# Minibinder substitutions against a CMD domain protein

The target was the CMD domain protein of the Avi_7170 family from Hyphomicrobiales.

Target sequence: MTDVSATLVAKLAHLRPTDEVVRALAQRAELVALSDASAEAVLAPEDPGGLPHAVRGIIAVRASERLGDETMKDHYYQRFTTCDDWYDHAGLADPDTFSGDERLDALLRHADRLIAAPKTATREHVEALKAAGVAEADIVRLAELCAFLGYQSRLVIGLRLMKTSMEKSA

Starting binder: MRRRLGDFKSKAELAAFLERGLSDPTPEEKEELEEVIQEAIREGKLGDLIAAAAYLGAREAFKFFPKRFKKIMK

The predicted pose of the binder on its target:
Amino acid sequence: MTDVSATLVAKLAHLRPTDEVVRALAQRAELVALSDASAEAVLAPEDPGGLPHAVRGIIAVRASERLGDETMKDHYYQRFTTCDDWYDHAGLADPDTFSGDERLDALLRHADRLIAAPKTATREHVEALKAAGVAEADIVRLAELCAFLGYQSRLVIGLRLMKTSMEKSA
Amino acid sequence: MRRRLGDFKSKAELAAFLERGLSDPTPEEKEELEEVIQEAIREGKLGDLIAAAAYLGAREAFKFFPKRFKKIMK
Repeated sequence: MTDVSATLVAKLAHLRPTDEVVRALAQRAELVALSDASAEAVLAPEDPGGLPHAVRGIIAVRASERLGDETMKDHYYQRFTTCDDWYDHAGLADPDTFSGDERLDALLRHADRLIAAPKTATREHVEALKAAGVAEADIVRLAELCAFLGYQSRLVIGLRLMKTSMEKSA
Repeated sequence: MRRRLGDFKSKAELAAFLERGLSDPTPEEKEELEEVIQEAIREGKLGDLIAAAAYLGAREAFKFFPKRFKKIMK
């Protein structure tokens, strides 16, 4: 029997083992496993390409802040601090800050756009990334990361709402 | 017109309803969503709402992870 209450999805959604929503989530254990495995694949891939783990980490922190999600932000900041080069990027946790490095700042601006308005990405935005030295493969990697973070946020917010609604009826 | 849980004909339709309740809802929209959640609890169908929330989140991710998210999009 899979204990979904010990998963990342449950942690982010503030679920306790005794919450009734956990029983319904346990019937969807494959979805939970998919979600947690996908977090590892986008945050800490074995081959990060041109998006090192620390850069993925700080992007997840910025995304959590932009989404207004304190629990995701705390989780992704803690994870970010486990990366070898995390200290070099820690000042970028505020999404209004930038590094001054052309390539990194292009990645950050694009990630911020994908989180805020995912359907607004244009060919001009992609060309700006290439002009700043971002390879096409890394543009895809960035889009994958941001799309996952958006997915996780929506699922978690929905679960929190269901938990809160159940508590009101108790 | 108040929507009831049985009025939704698909996961996508339920996800669209859930999206409105999560995005700056009016007091009436918030109350309507809460009633649908309560109905799902009573009928043992909270799993359908979980699937709808996952569907709502997966719409963009599916473009990049089609194999991972295929089942959610059904």

All structures and outcomes here are computed predictions, plausible but not verified by measurement.

## Trial 1: Gln38Arg and Phe65Ala

Gln38Arg with Phe65Ala lowered predicted affinity relative to the starting design. Binder Gln38 had hydrogen-bonded to target Ser165, whereas arginine only grazed target Ser169. Binder Ala65 kept the phenylalanine's contact with target Glu144 but no longer reached Val42, and the binder's fourth helix lost some packing on target Leu34. Either substitution could have been responsible.

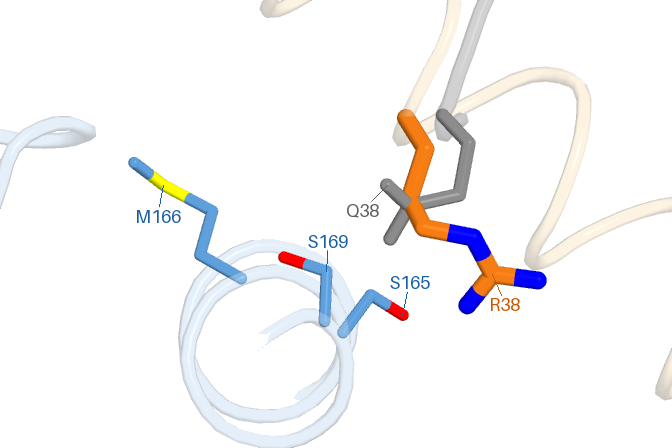
Gln38Arg near target Ser165, Met166 and Ser169, with the old side chain gray, the new one orange and target residues blue. Throughout, dashed lines are the polar contacts of just the one model drawn; the text goes by what most predictions agree on, which may be fewer bonds.

## Trial 2: Ile37Ser and Asp48Glu

Computed binding went down sharply with Ile37Ser and Asp48Glu. Binder Ile37 had rested on target Leu161 and Ser165, and binder Asp48 had formed a salt bridge with target Arg28. The variant could not be placed reliably, so lost hydrophobic packing at position 37 is only a plausible explanation.

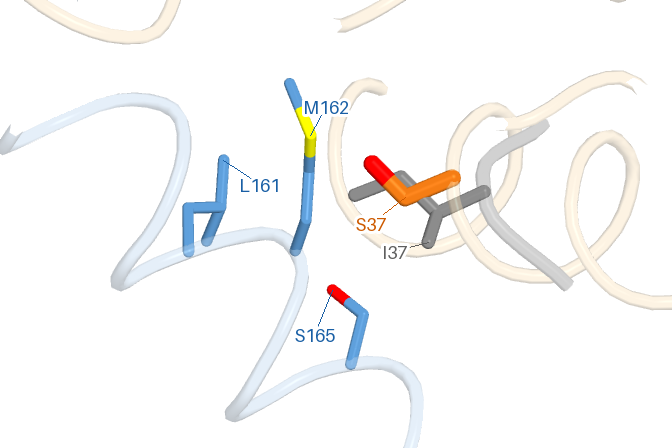
Ile37Ser beside target Leu161, Met162 and Ser165.

## Trial 3: Leu46Trp, Gly57Ser and Phe69Leu

Leu46Trp, Gly57Ser and Phe69Leu came out far behind in the prediction, with no dependable binding geometry. Binder Leu46 had nestled among target Val21, Ala24, Met162 and Met166, where tryptophan may have been too large. Binder Gly57 had lain near target Tyr151 and Arg154, and binder Phe69 against target Leu34 and Tyr151, so those substitutions may also have contributed.

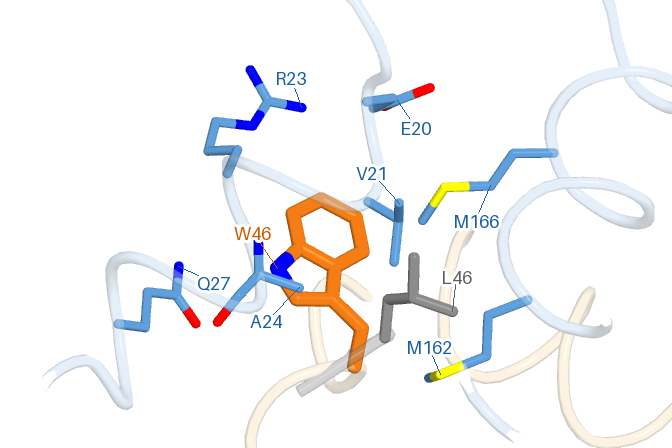
Leu46Trp with target residues including Val21, Ala24, Met162 and Met166.

## Trial 4: Leu46Arg and Phe65Thr

Leu46Arg with Phe65Thr was predicted to weaken binding greatly. The new contacts were uncertain, but arginine would have brought a charge into the nonpolar patch around binder Leu46. Threonine also removed the ring that had met target Val42 and Glu144.

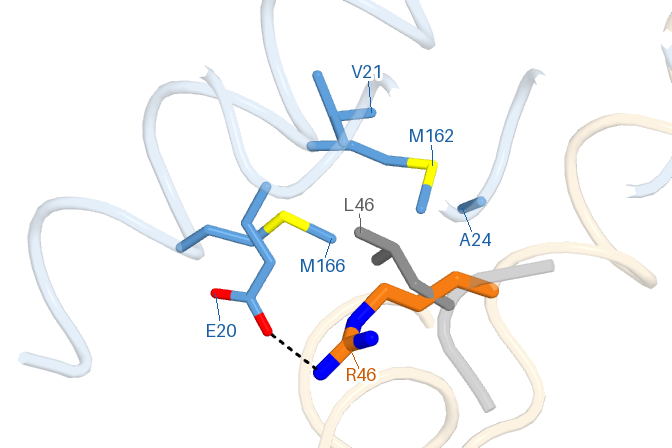
Leu46Arg among target Glu20, Val21, Ala24, Met162 and Met166.

## Trial 5: Leu49Tyr and Glu60Pro

Predicted affinity was much lower with Leu49Tyr and Glu60Pro, and no trustworthy complex emerged. Binder Leu49 had contacted target Met162, and binder Glu60 had touched target Pro118. Tyrosine might have crowded the methionine, or proline might have disturbed the binder's third helix; this trial could not separate the two.

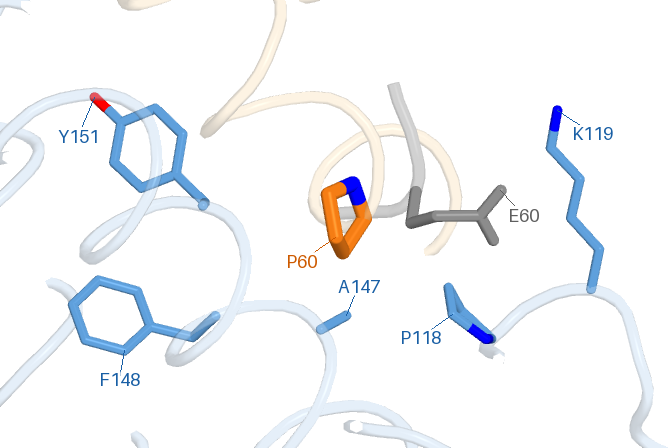
Glu60Pro, overlaid on the earlier design's pose, near target Pro118, Lys119, Ala147 and Tyr151.

## Trial 6: Leu46Phe and Leu56Lys

Leu46Phe plus Leu56Lys was computed to be strongly unfavorable and left the binder's placement unresolved. The aromatic ring may have fitted poorly between target Val21 and Met162. Binder Leu56 had leaned on target Arg154, so lysine there may also have brought two positive charges together.

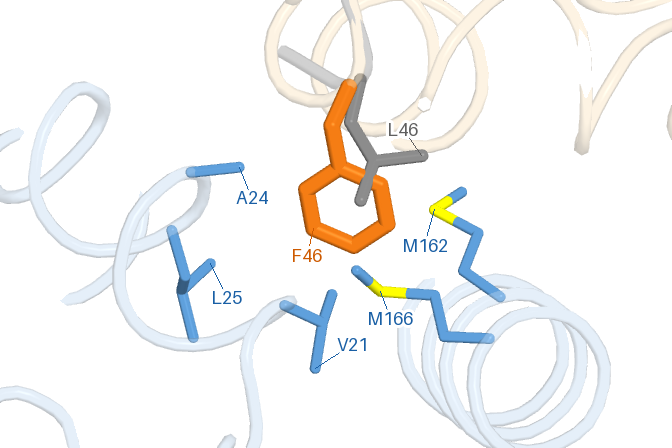
Leu46Phe, overlaid on the earlier design's pose, with target Val21, Ala24, Leu25, Met162 and Met166.

## Trial 7: Ala54Val and Leu56Phe

With Ala54Val and Leu56Phe, computed binding went down. Binder Val54 kept the contact with target Leu31 and added Leu155, but binder Phe56 found no stable partner in place of target Arg154. The binder shifted, gaining contact with target Gly158 while loosening at Val21 and Ser165. The extra bulk may have displaced it.

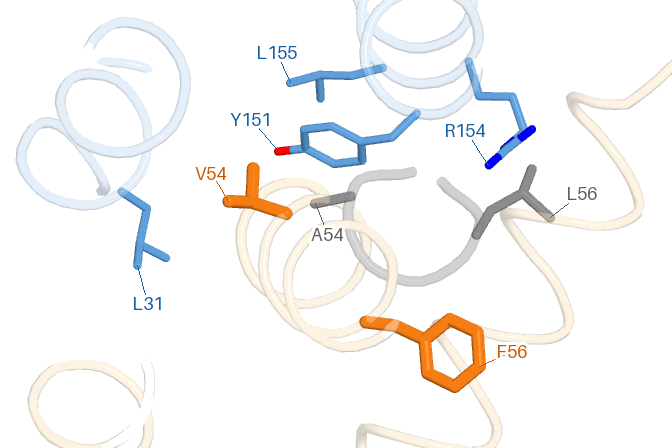
Ala54Val and Leu56Phe with target Leu31, Tyr151, Arg154 and Leu155.

## Trial 8: Phe64Lys and Phe69Val

Phe64Lys and Phe69Val came out behind in the prediction, leaving the starting design as the running best. Binder Lys64 lost the ring's packing on target Ala143, Glu144 and Ala147. Binder Val69 lost target Tyr151 and only brushed Leu34. Removing both rings probably left too little nonpolar surface at this end of the interface.

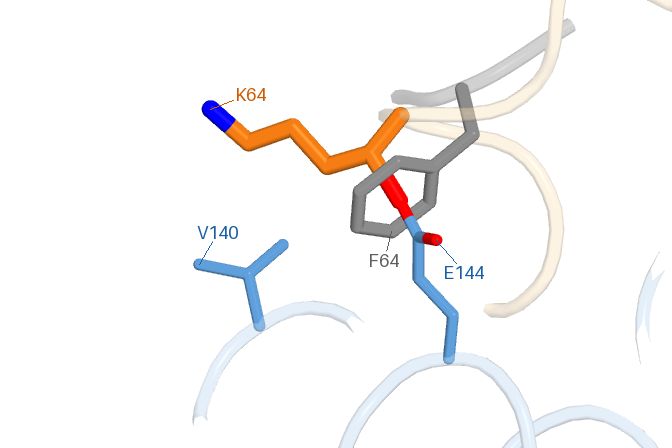
Phe64Lys near target Val140 and Glu144, with the old binder overlaid on the new pose.

## Trial 9: Ala54Lys and Glu60Met

Ala54Lys with Glu60Met gave far lower predicted affinity and no reliable bound arrangement. Binder Ala54 had sat against target Leu31, a nonpolar spot probably unsuited to a long, charged lysine. The effect of binder Met60, at a position that had touched target Pro118, remained unknown.

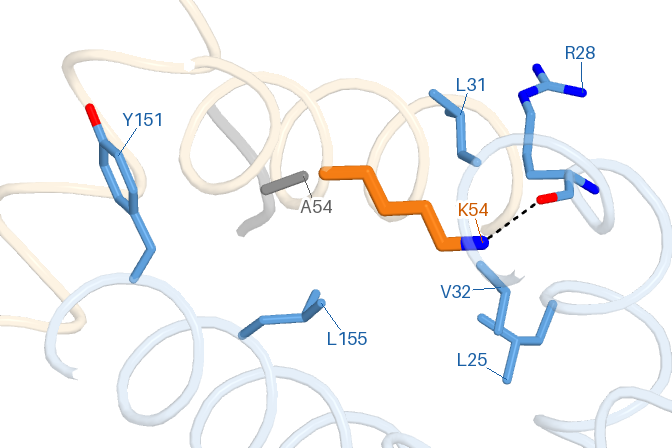
Ala54Lys with target residues including Arg28, Leu31, Tyr151 and Leu155.

## Trial 10: Ile41Tyr and Leu49Val

Ile41Tyr with Leu49Val was predicted to strengthen binding, and the variant became the running best. Binder Tyr41 retained the isoleucine's contact with target Met166 and also reached Glu20, adding packing and a hydrogen bond. The smaller binder Val49 still met target Met162, which binder Ile37 now touched too, while binder Glu34 gained packing on target Lys168. Tyrosine's reach may have helped, although neither substitution was tested alone.

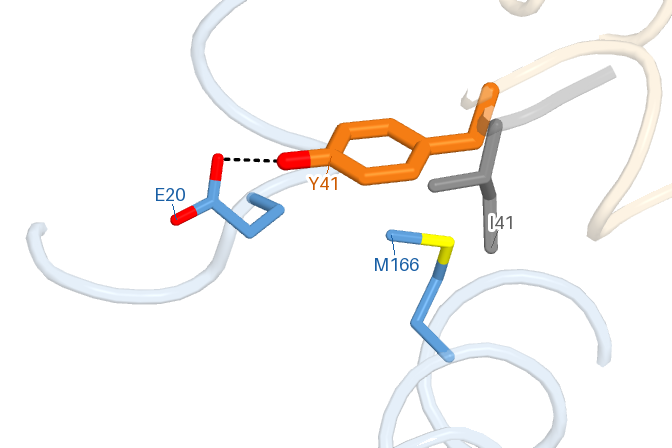
Ile41Tyr beside target Glu20 and Met166.

## Trial 11: Glu34Arg and Ala51Lys

Glu34Arg and Ala51Lys sent computed binding far below that of the running best. Binder Glu34 had formed a salt bridge with target Lys168; arginine lost it and kept only the contact with target Ser165. Binder Lys51, like the alanine, made marginal contact with target Arg28. Both substitutions put positive charge near positive target residues, suggesting repulsion.

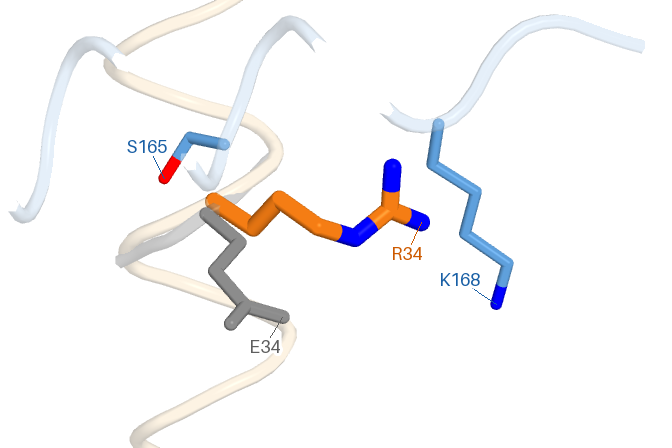
Glu34Arg near target Ser165 and Lys168.

## Trial 12: Gly57Ala and Glu60Pro

Gly57Ala and Glu60Pro came out ahead in the prediction, and both were carried forward. Where glycine had hardly reached the target, binder Ala57 packed against target Tyr151, Arg154 and Leu155, and its backbone hydrogen-bonded to Arg154. The added methyl group plausibly filled a small gap. Binder Pro60 kept the contact with target Pro118 and added Arg154, while binder Tyr41 lost its hydrogen bond to target Glu20.

Glu60Pro had also appeared in trial 5, so that result may have reflected Leu49Tyr or the proline's different surroundings.

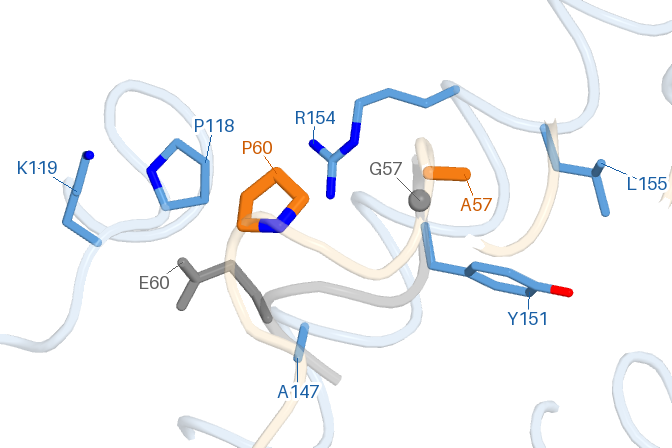
Gly57Ala and Glu60Pro with target residues including Pro118, Tyr151, Arg154 and Leu155.

## Trial 13: Leu46Ile and Val49Asn

Predicted affinity fell steeply with Leu46Ile and Val49Asn, and the binder's position became uncertain. Binder Leu46 had contacted target Val21 and Ala24, where isoleucine's different branching may have fitted less well. Asparagine would have presented a polar amide to nonpolar target Met162.

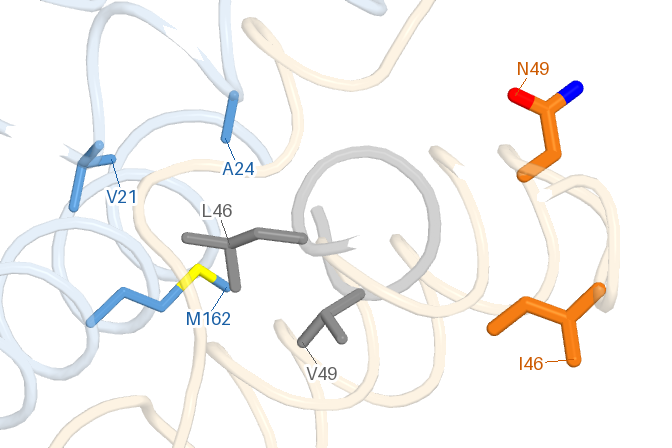
Leu46Ile and Val49Asn, overlaid on the earlier design's pose, with target Val21, Ala24 and Met162.

## Trial 14: Ile37Val, Ala51Gly and Phe64Leu

Together, Ile37Val, Ala51Gly and Phe64Leu were computed to be favorable and joined the running best. Binder Val37 added target Met166 to its contacts with Met162 and Ser165. Binder Gly51 only skimmed target Arg28, and binder Leu64 had no lasting target contact. However, binder Phe65 took over packing on target Ala143 and Glu144, and binder Arg68 gained a hydrogen bond to target Ser38. The smaller side chains may have let their neighbors settle closer.

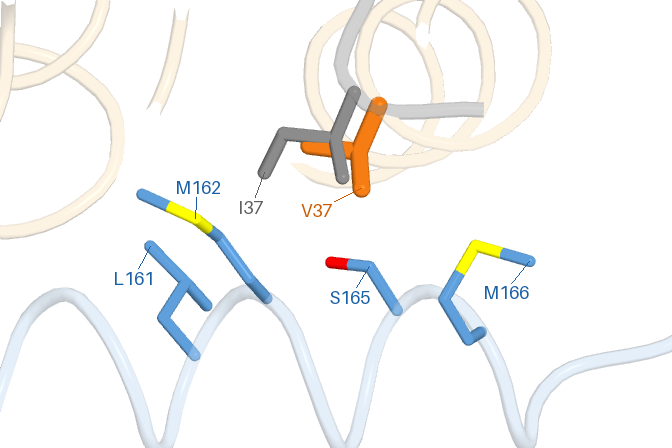
Ile37Val with target Leu161, Met162, Ser165 and Met166.

## Trial 15: Gln38Arg and Arg68Leu

Gln38Arg with Arg68Leu was predicted to weaken binding and was not kept. Binder Arg38 preserved the hydrogen bond to the backbone of target Ser165. Binder Leu68 lay against target Leu34 and Tyr151 but gave up arginine's hydrogen bond to target Ser38 and salt bridge with Glu144. The new packing apparently did not make up for those polar interactions.

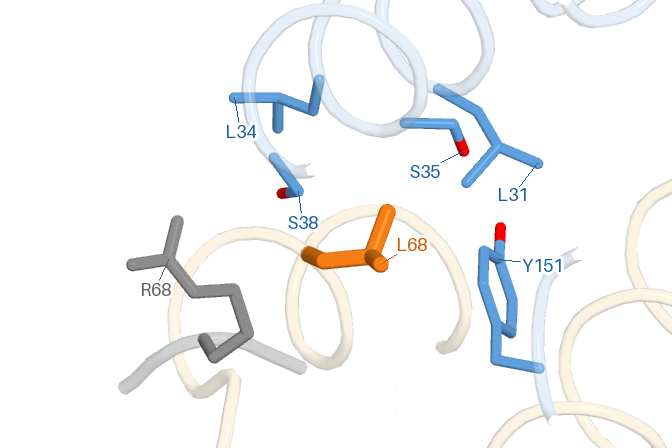
Arg68Leu near target Leu34, Ser38 and Tyr151, with the old binder overlaid on the new pose.

## The final design and what the predictions favor

The best design came from trial 14: MRRRLGDFKSKAELAAFLERGLSDPTPEEKEELEEVVQEAYREGKLGDVIGAAAYLAARPAFKLFPKRFKKIMK

It carried Ile37Val, Ile41Tyr, Leu49Val, Ala51Gly, Gly57Ala, Glu60Pro and Phe64Leu. It finished far ahead of the start in the prediction, with a confidently modelled interface.

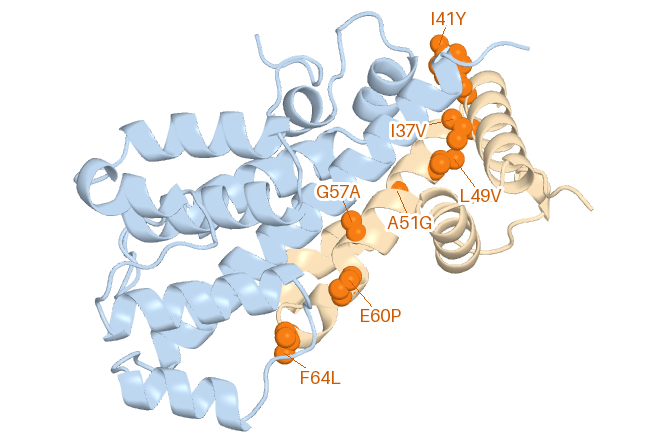
The final complex, with the target pale blue, the binder pale orange and side chains that differ from the start as orange spheres.

The predictions favor a nonpolar core of modestly sized side chains. Binder Val37, Leu46, Val49 and Ile50 covered the patch around target Val21, Ala24 and Met162, with binder Tyr41 at its edge. Alanine suited binder positions 54 and 57, facing target Leu31 and Tyr151, and proline was accommodated at 60 alongside Ala57. Binder Phe65, Phe69 and Ile72 extended the packing, whereas the ring at 64 was dispensable in the final combination.

Around this core, they favor complementary polar groups: an acidic residue at binder position 34 near target Lys168, and arginine at 68 near target Ser38 and Glu144.

Because substitutions always came in groups, the things to avoid are inferences. The predictions argue against replacing binder Leu46, placing bulky or polar residues at 49 or 54, shrinking the rings at 65 and 69, and adding positive charge near target Arg28, Arg154 or Lys168.